The target is the Mis18 domain of Mis18-alpha from Otolemur garnettii.

Target sequence: PLVFLCSGCRRPLGDSLSWVTNQEDTNCILLRSVSCNVSVDKEQKLSKREKENGCILETLYCAGCSLNLGYVYRCTPRDLDSKRDLFCLSVEAIESYIL

Starting nanobody binder, numbered sequentially like the target: EVQLVESGGGVVQPGGSLRLSCAASGFTISDDTMYWYRQAAGIERELIASIYSSGGTYYVDSVKGRFTISRDNSENTMYLQMNSLRAEDTGLYYCAKLDFDARGGRVRPGEFKTVWGQGTLVTVSS

A model of the two together, with the target as the first chain:
Amino acid sequence: PLVFLCSGCRRPLGDSLSWVTNQEDTNCILLRSVSCNVSVDKEQKLSKREKENGCILETLYCAGCSLNLGYVYRCTPRDLDSKRDLFCLSVEAIESYIL
Amino acid sequence: EVQLVESGGGVVQPGGSLRLSCAASGFTISDDTMYWYRQAAGIERELIASIYSSGGTYYVDSVKGRFTISRDNSENTMYLQMNSLRAEDTGLYYCAKLDFDARGGRVRPGEFKTVWGQGTLVTVSS
Repeated sequence: PLVFLCSGCRRPLGDSLSWVTNQEDTNCILLRSVSCNVSVDKEQKLSKREKENGCILETLYCAGCSLNLGYVYRCTPRDLDSKRDLFCLSVEAIESYIL
Repeated sequence: EVQLVESGGGVVQPGGSLRLSCAASGFTISDDTMYWYRQAAGIERELIASIYSSGGTYYVDSVKGRFTISRDNSENTMYLQMNSLRAEDTGLYYCAKLDFDARGGRVRPGEFKTVWGQGTLVTVSS
């Protein structure tokens, strides 16, 4: 399995046991769950991606160093319901290692 | 070269069963986590089940209790047993694995790549 660490401070953020998919167009990975080192900013934002019209997001940041990690899907239109509550971690914000 | 080939799709009535196969070549399936995804028309491909190298499994709620992922390591083949099929299970089913280049145990950012099979069509209709 893979482990995902914050690129800013190396705190563990999650692992591949919760892997869902990668999103190449946003350069991120989708996970079902993340560690307590991932904090959520409760200010909700609309997705600006054409494919995600109608999605409401909350920003993720590292609890240790405040690096922006990506976002979590909170409200999704019906055709995107499979994404609801998934954590999208930017590939540039993480380091990945094989255990 | 890593390749995945799905088979076993077809037309089935609601309540019926199908077993899908995913033949792997170019790697040993017991060494990796393997995935099943499905794609209904007009919807992004969605994960439905995983089998880890340990043999542990994960299922999304919509298929839990009805679908079973398994593998036969001697045939290098993964299976998806689908029972109690519903109309919403209609779609193209793909097996997949992550492919990545690790150096000293580290995977470089942006080098995650999913290897997909061609897909096998499952149609559930009365």

All structures and changes in binding described here are computed predictions, not measurements.

What happens with L98->Y, which replaces a leucine in the binder's CDR3 loop that rests against the target's W19?

The design is predicted to bind far more weakly than the starting sequence, which remains the baseline. The binder can no longer be placed reliably on the target, so its new contacts are unknown. Leucine may fit beside W19 in a way that the larger, more polar tyrosine cannot.

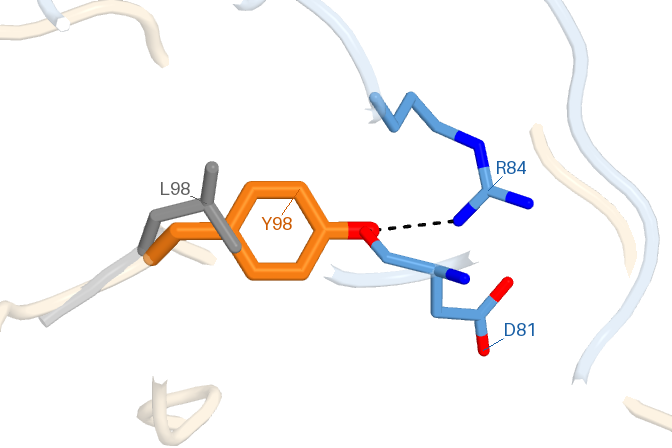
L98->Y is shown with the old binder laid onto the new pose, the old side chain gray, the new one orange and target D81 and R84 blue. Here and below, any dashes link polar atoms that lie close in one sampled model; the description keeps to bonds found in a majority of the models.

R106, also in CDR3, forms a salt bridge with target E95 and leans on target Y97. How does R106->Y fare?

It brings a large predicted loss. The tyrosine hydrogen-bonds to E95 and still touches Y97, but binder F112 loses target F4 and S96, and binder E44 loses its salt bridge to target K83. A rigid ring here may shift how the binder sits.

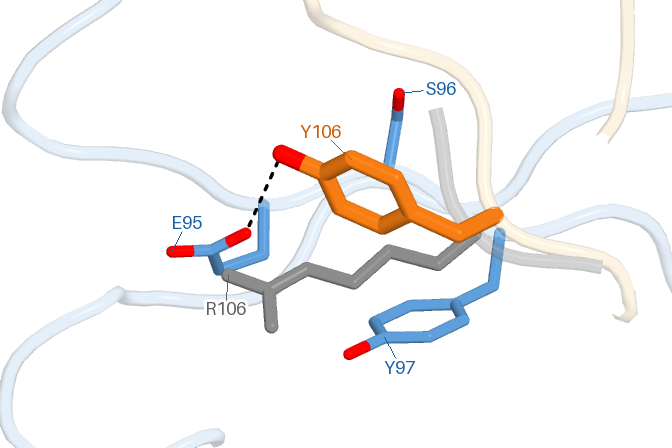
R106->Y appears beside target E95, S96 and Y97.

What about V107->Y, where the CDR3 valine touches target S96 and pairs with it backbone to backbone?

This substitution is predicted to impair binding. The tyrosine keeps the pairing and reaches target L2 and I98, but binder A102 and R106 lose their contacts with target I98 and Y97, respectively, and binder E44 again parts from target K83. The ring probably makes room at its neighbors' expense.

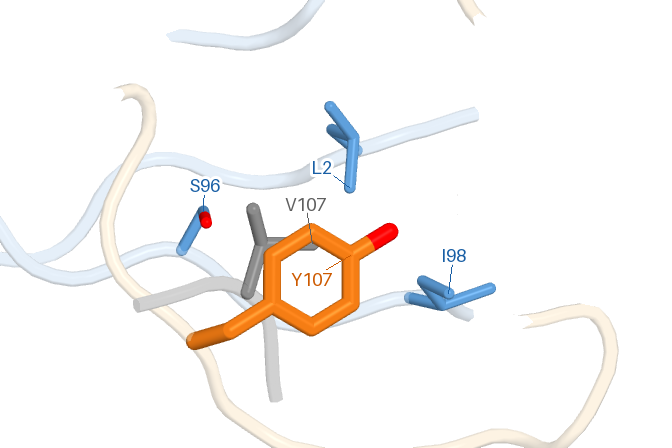
V107->Y is drawn with target L2, S96 and I98.

In CDR3, G110 grazes target V91, while F112 lies against target L2, F4, W19, I29 and S96. What do G110->A and F112->L do together?

They are predicted to be beneficial, and this design becomes the baseline. The alanine settles against V91, and the leucine retains L2, F4 and W19. Binder V107 and P109 gain target L2 and I94, respectively, although binder R106 loses its salt bridge. The loop may sit better on this nonpolar surface, but neither substitution can be credited alone.

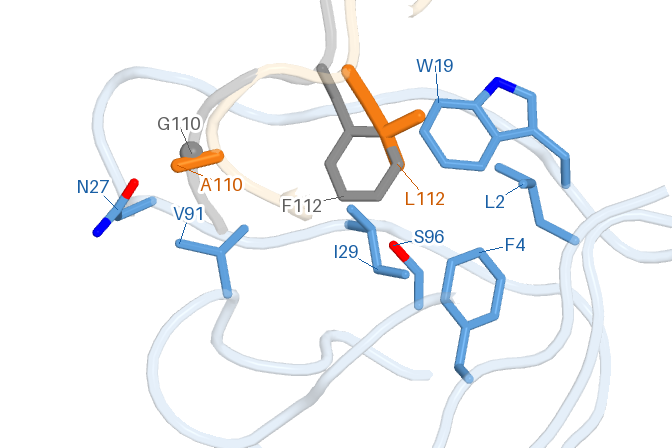
G110->A and F112->L are shown among target L2, F4, W19, I29, V91 and S96.

How does the combination S53->T, F100->Y and P109->I compare? S53 in CDR2 has no lasting target contact; in CDR3, F100 touches target L2 and I98, and P109 touches target V91, I94 and E95.

It is predicted to be neutral, and the baseline stands. The threonine stays clear, the tyrosine keeps the same partners, and the isoleucine trades target E95 for S96. Losses elsewhere, including the hydrogen bond from binder T114 to target N22, may offset any benefit.

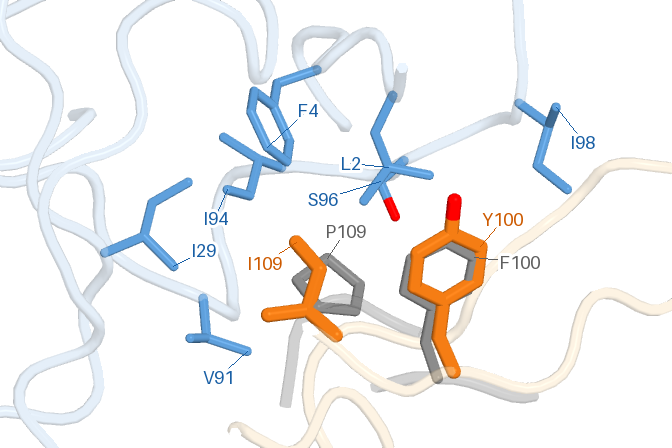
P109->I and F100->Y appear with target L2, V91, I94, S96 and I98.

What if those same CDR3 residues undergo F100->I and P109->H, along with Y35->L at a CDR1 tyrosine that lies against target W19?

The design ranks worse. The leucine only brushes W19, and the histidine keeps only target V91, while the isoleucine holds target L2 and I98. Thinner nonpolar contact at binder positions 35 and 109 is a plausible cause, though the effects cannot be separated.

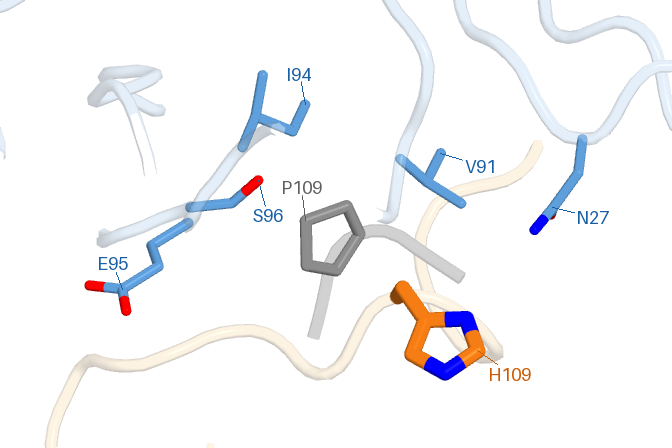
P109->H is drawn near target N27, V91, I94, E95 and S96.

Binder L98 touches target W19, binder G105 shares a backbone hydrogen bond with target I98, and binder T114 hydrogen-bonds to target N22. What follows from L98->Q, G105->I and T114->S?

The set is predicted to be strongly deleterious, and no trustworthy bound arrangement emerges. Glutamine may suit the W19 ring poorly, or isoleucine may strain a backbone shape that glycine allows, but no single substitution can be blamed.

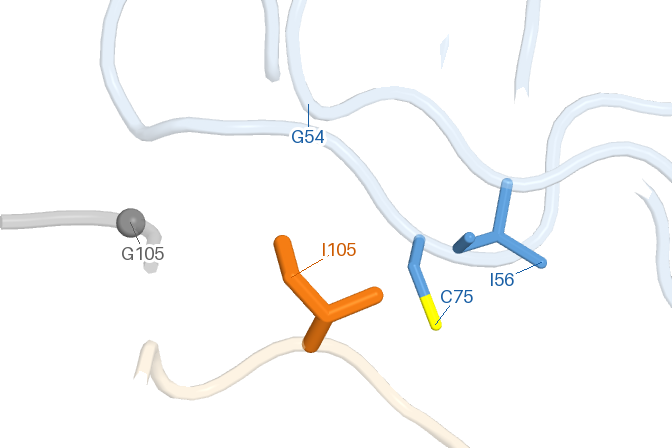
G105->I is shown with the old binder laid onto the new pose, near target G54, I56 and C75.

Does F100->Y alone matter, at the binder ring that meets target L2 and I98?

Predicted binding is essentially unchanged, and the substitution is not kept. Tyrosine touches the same residues, although binder A110 slips off target V91. The added hydroxyl appears to contribute little.

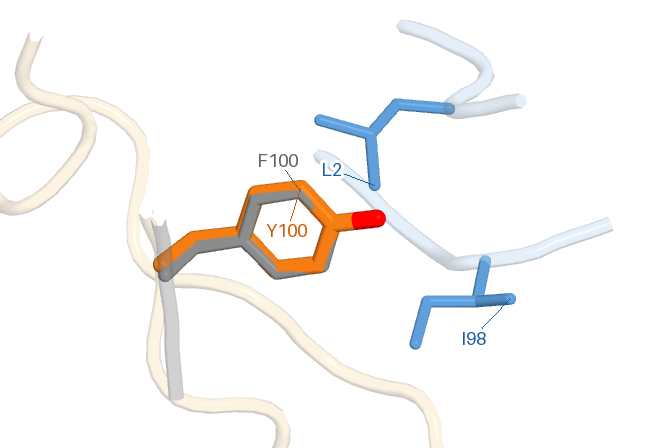
F100->Y appears beside target L2 and I98.

Y58 in CDR2 lies against target R32. What is the effect of Y58->D?

The design is predicted to bind much more weakly. The aspartate forms a salt bridge with R32, but binder Y52 loses its hydrogen bonds to R32 and to the backbone of target L17. An aromatic face may hold the arginine in place for Y52, something an opposite charge need not do.

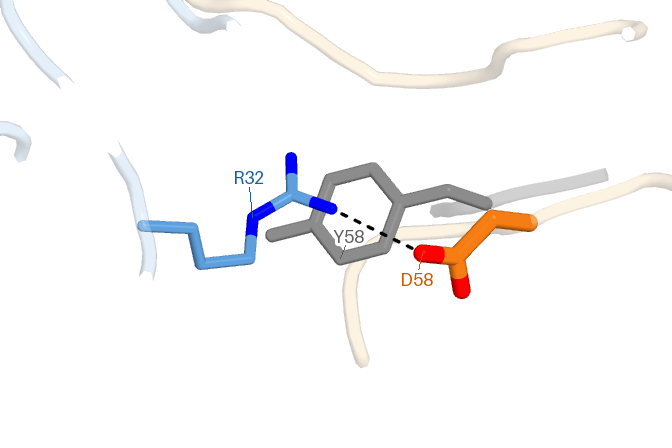
Y58->D is drawn with target R32.

What happens when F100->Y and P109->I come with E111->K? The CDR3 glutamate has no stable target partner, while the phenylalanine meets target L2 and I98 and the proline meets target V91, I94 and E95.

There is a slight predicted gain, and all three enter the baseline. The isoleucine spreads across target F4, I29, V91, I94 and S96, the tyrosine keeps the old partners, and the lysine makes no lasting contact. Broader nonpolar contact may help, but F100->Y and P109->I are neutral alongside S53->T, so the cause is uncertain.

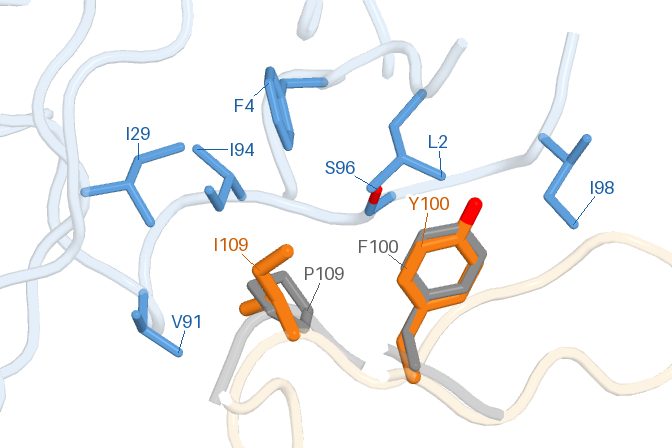
P109->I and F100->Y are shown among target L2, F4, I29, V91, I94, S96 and I98.

With binder I109 on that patch, K111 unengaged and L112 against target W19, how do I109->V, K111->L and L112->F fare?

The design ranks about level with the baseline and is set aside. The valine keeps target F4, V91 and I94, the phenylalanine reaches target L2, F4 and W19, and position 111 stays free. A larger side chain at one site may compensate for a smaller one at the other.

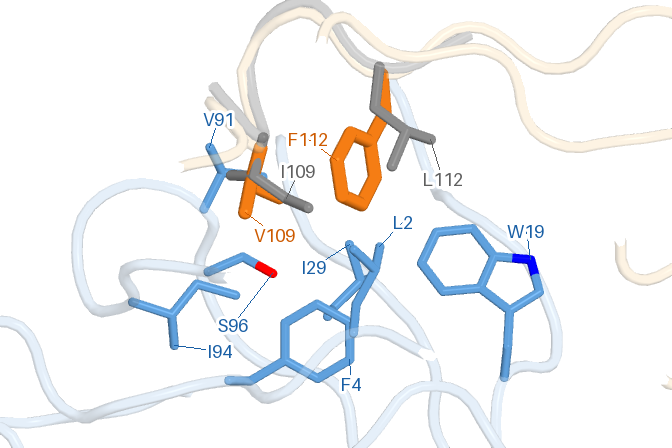
I109->V and L112->F appear with target L2, F4, W19, V91 and I94.

What does T114->I do, at the CDR3 threonine that hydrogen-bonds to target N22?

It is predicted to improve binding slightly and joins the baseline. The hydrogen bond is gone, but the isoleucine nestles against target W19, T21 and N22, and binder E46 now touches target S82. Covering more of the surface around W19 seems to be worth a little more than the polar bond.

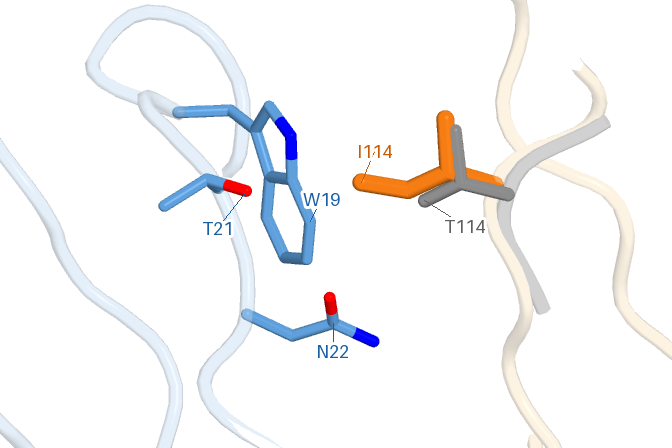
T114->I is drawn beside target W19, T21 and N22.

Binder Y58 rests on target R32, binder R106 on target Y97, and binder I109 on target V91 and I94. What comes of Y58->W, R106->L and I109->L?

The predicted effect is neutral, so the baseline is unchanged. Each new residue keeps those partners, and the leucine at 109 adds target F4 and S96. Unless opposing effects cancel, binder position 58 accepts another aromatic ring and 106 needs no charge.

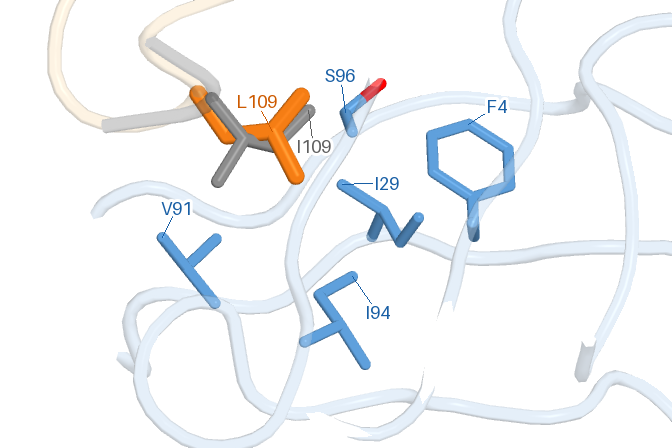
I109->L is shown among target F4, I29, V91, I94 and S96.

Y52 in CDR2 touches target L17 and hydrogen-bonds to both its backbone and target R32. How does Y52->M compare?

It ranks far worse. The methionine touches target P1, D15 and L17 but makes neither hydrogen bond. Binder T33 and Y35 gain bonds to target S16, while contacts with target K83, S82 and N22 disappear. The tyrosine's ring and hydroxyl probably help set the binder's position.

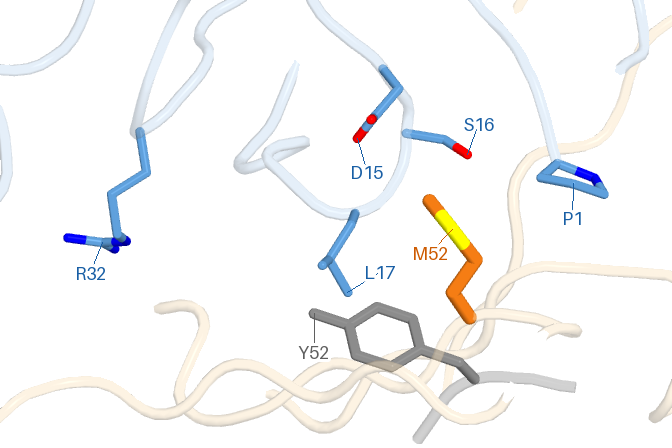
Y52->M appears with target P1, D15, S16, L17 and R32.

What about R108->N, at a CDR3 arginine with no consistent target contact?

It is predicted to be neutral and is not carried forward. The asparagine also stays off the target, which likely explains the indifference despite some shifted contacts elsewhere.

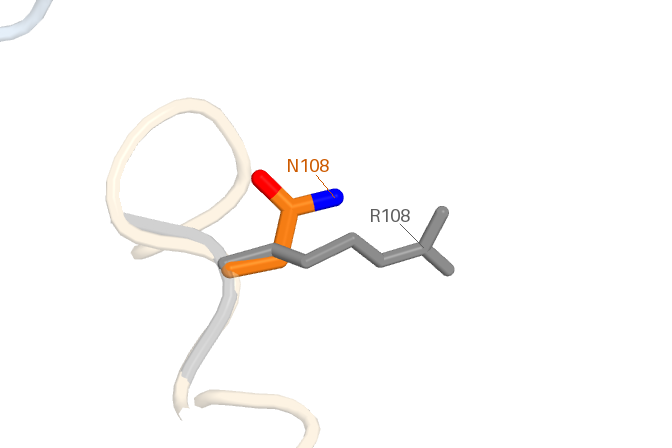
R108->N is shown with no target residue close enough to draw.

Which design ranks best overall?

It carries F100->Y, P109->I, G110->A, E111->K, F112->L and T114->I, and is predicted to bind far more tightly than the start.

Its sequence: EVQLVESGGGVVQPGGSLRLSCAASGFTISDDTMYWYRQAAGIERELIASIYSSGGTYYVDSVKGRFTISRDNSENTMYLQMNSLRAEDTGLYYCAKLDYDARGGRVRIAKLKIVWGQGTLVTVSS

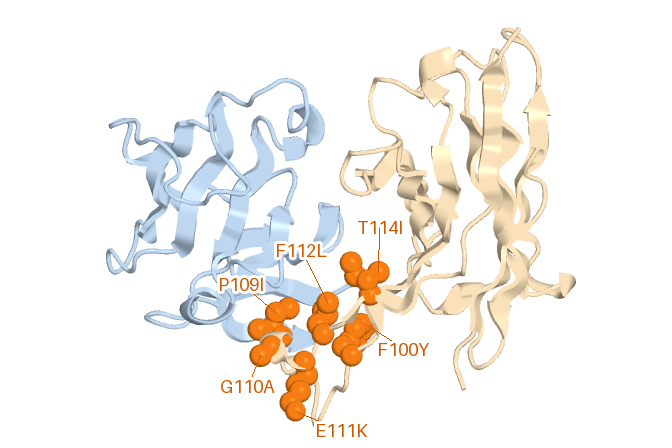
The whole complex shows the target in pale blue and the binder in pale orange, with side chains that differ from the start as orange spheres.

What does this target want from a binder?

The predictions favor nonpolar cover for its strands: binder Y35, L98, L112 and I114 around target W19, an aliphatic residue at binder 109 against target V91 and I94, and phenylalanine or tyrosine at binder 100 against target L2 and I98. They also favor a hydrogen-bonding tyrosine at binder 52 and an aromatic ring at binder 58, both beside target R32. The best design retains backbone pairing from binder G105 and V107 to target I98 and S96, and framework contacts with target V20, S82 and K83.

Binder positions 108 and 111 appear tolerant. The predictions disfavor tyrosine at binder 98, 106 or 107, aspartate at 58 and methionine at 52, and suggest that a new local contact is a poor trade when it unsettles the surrounding interface.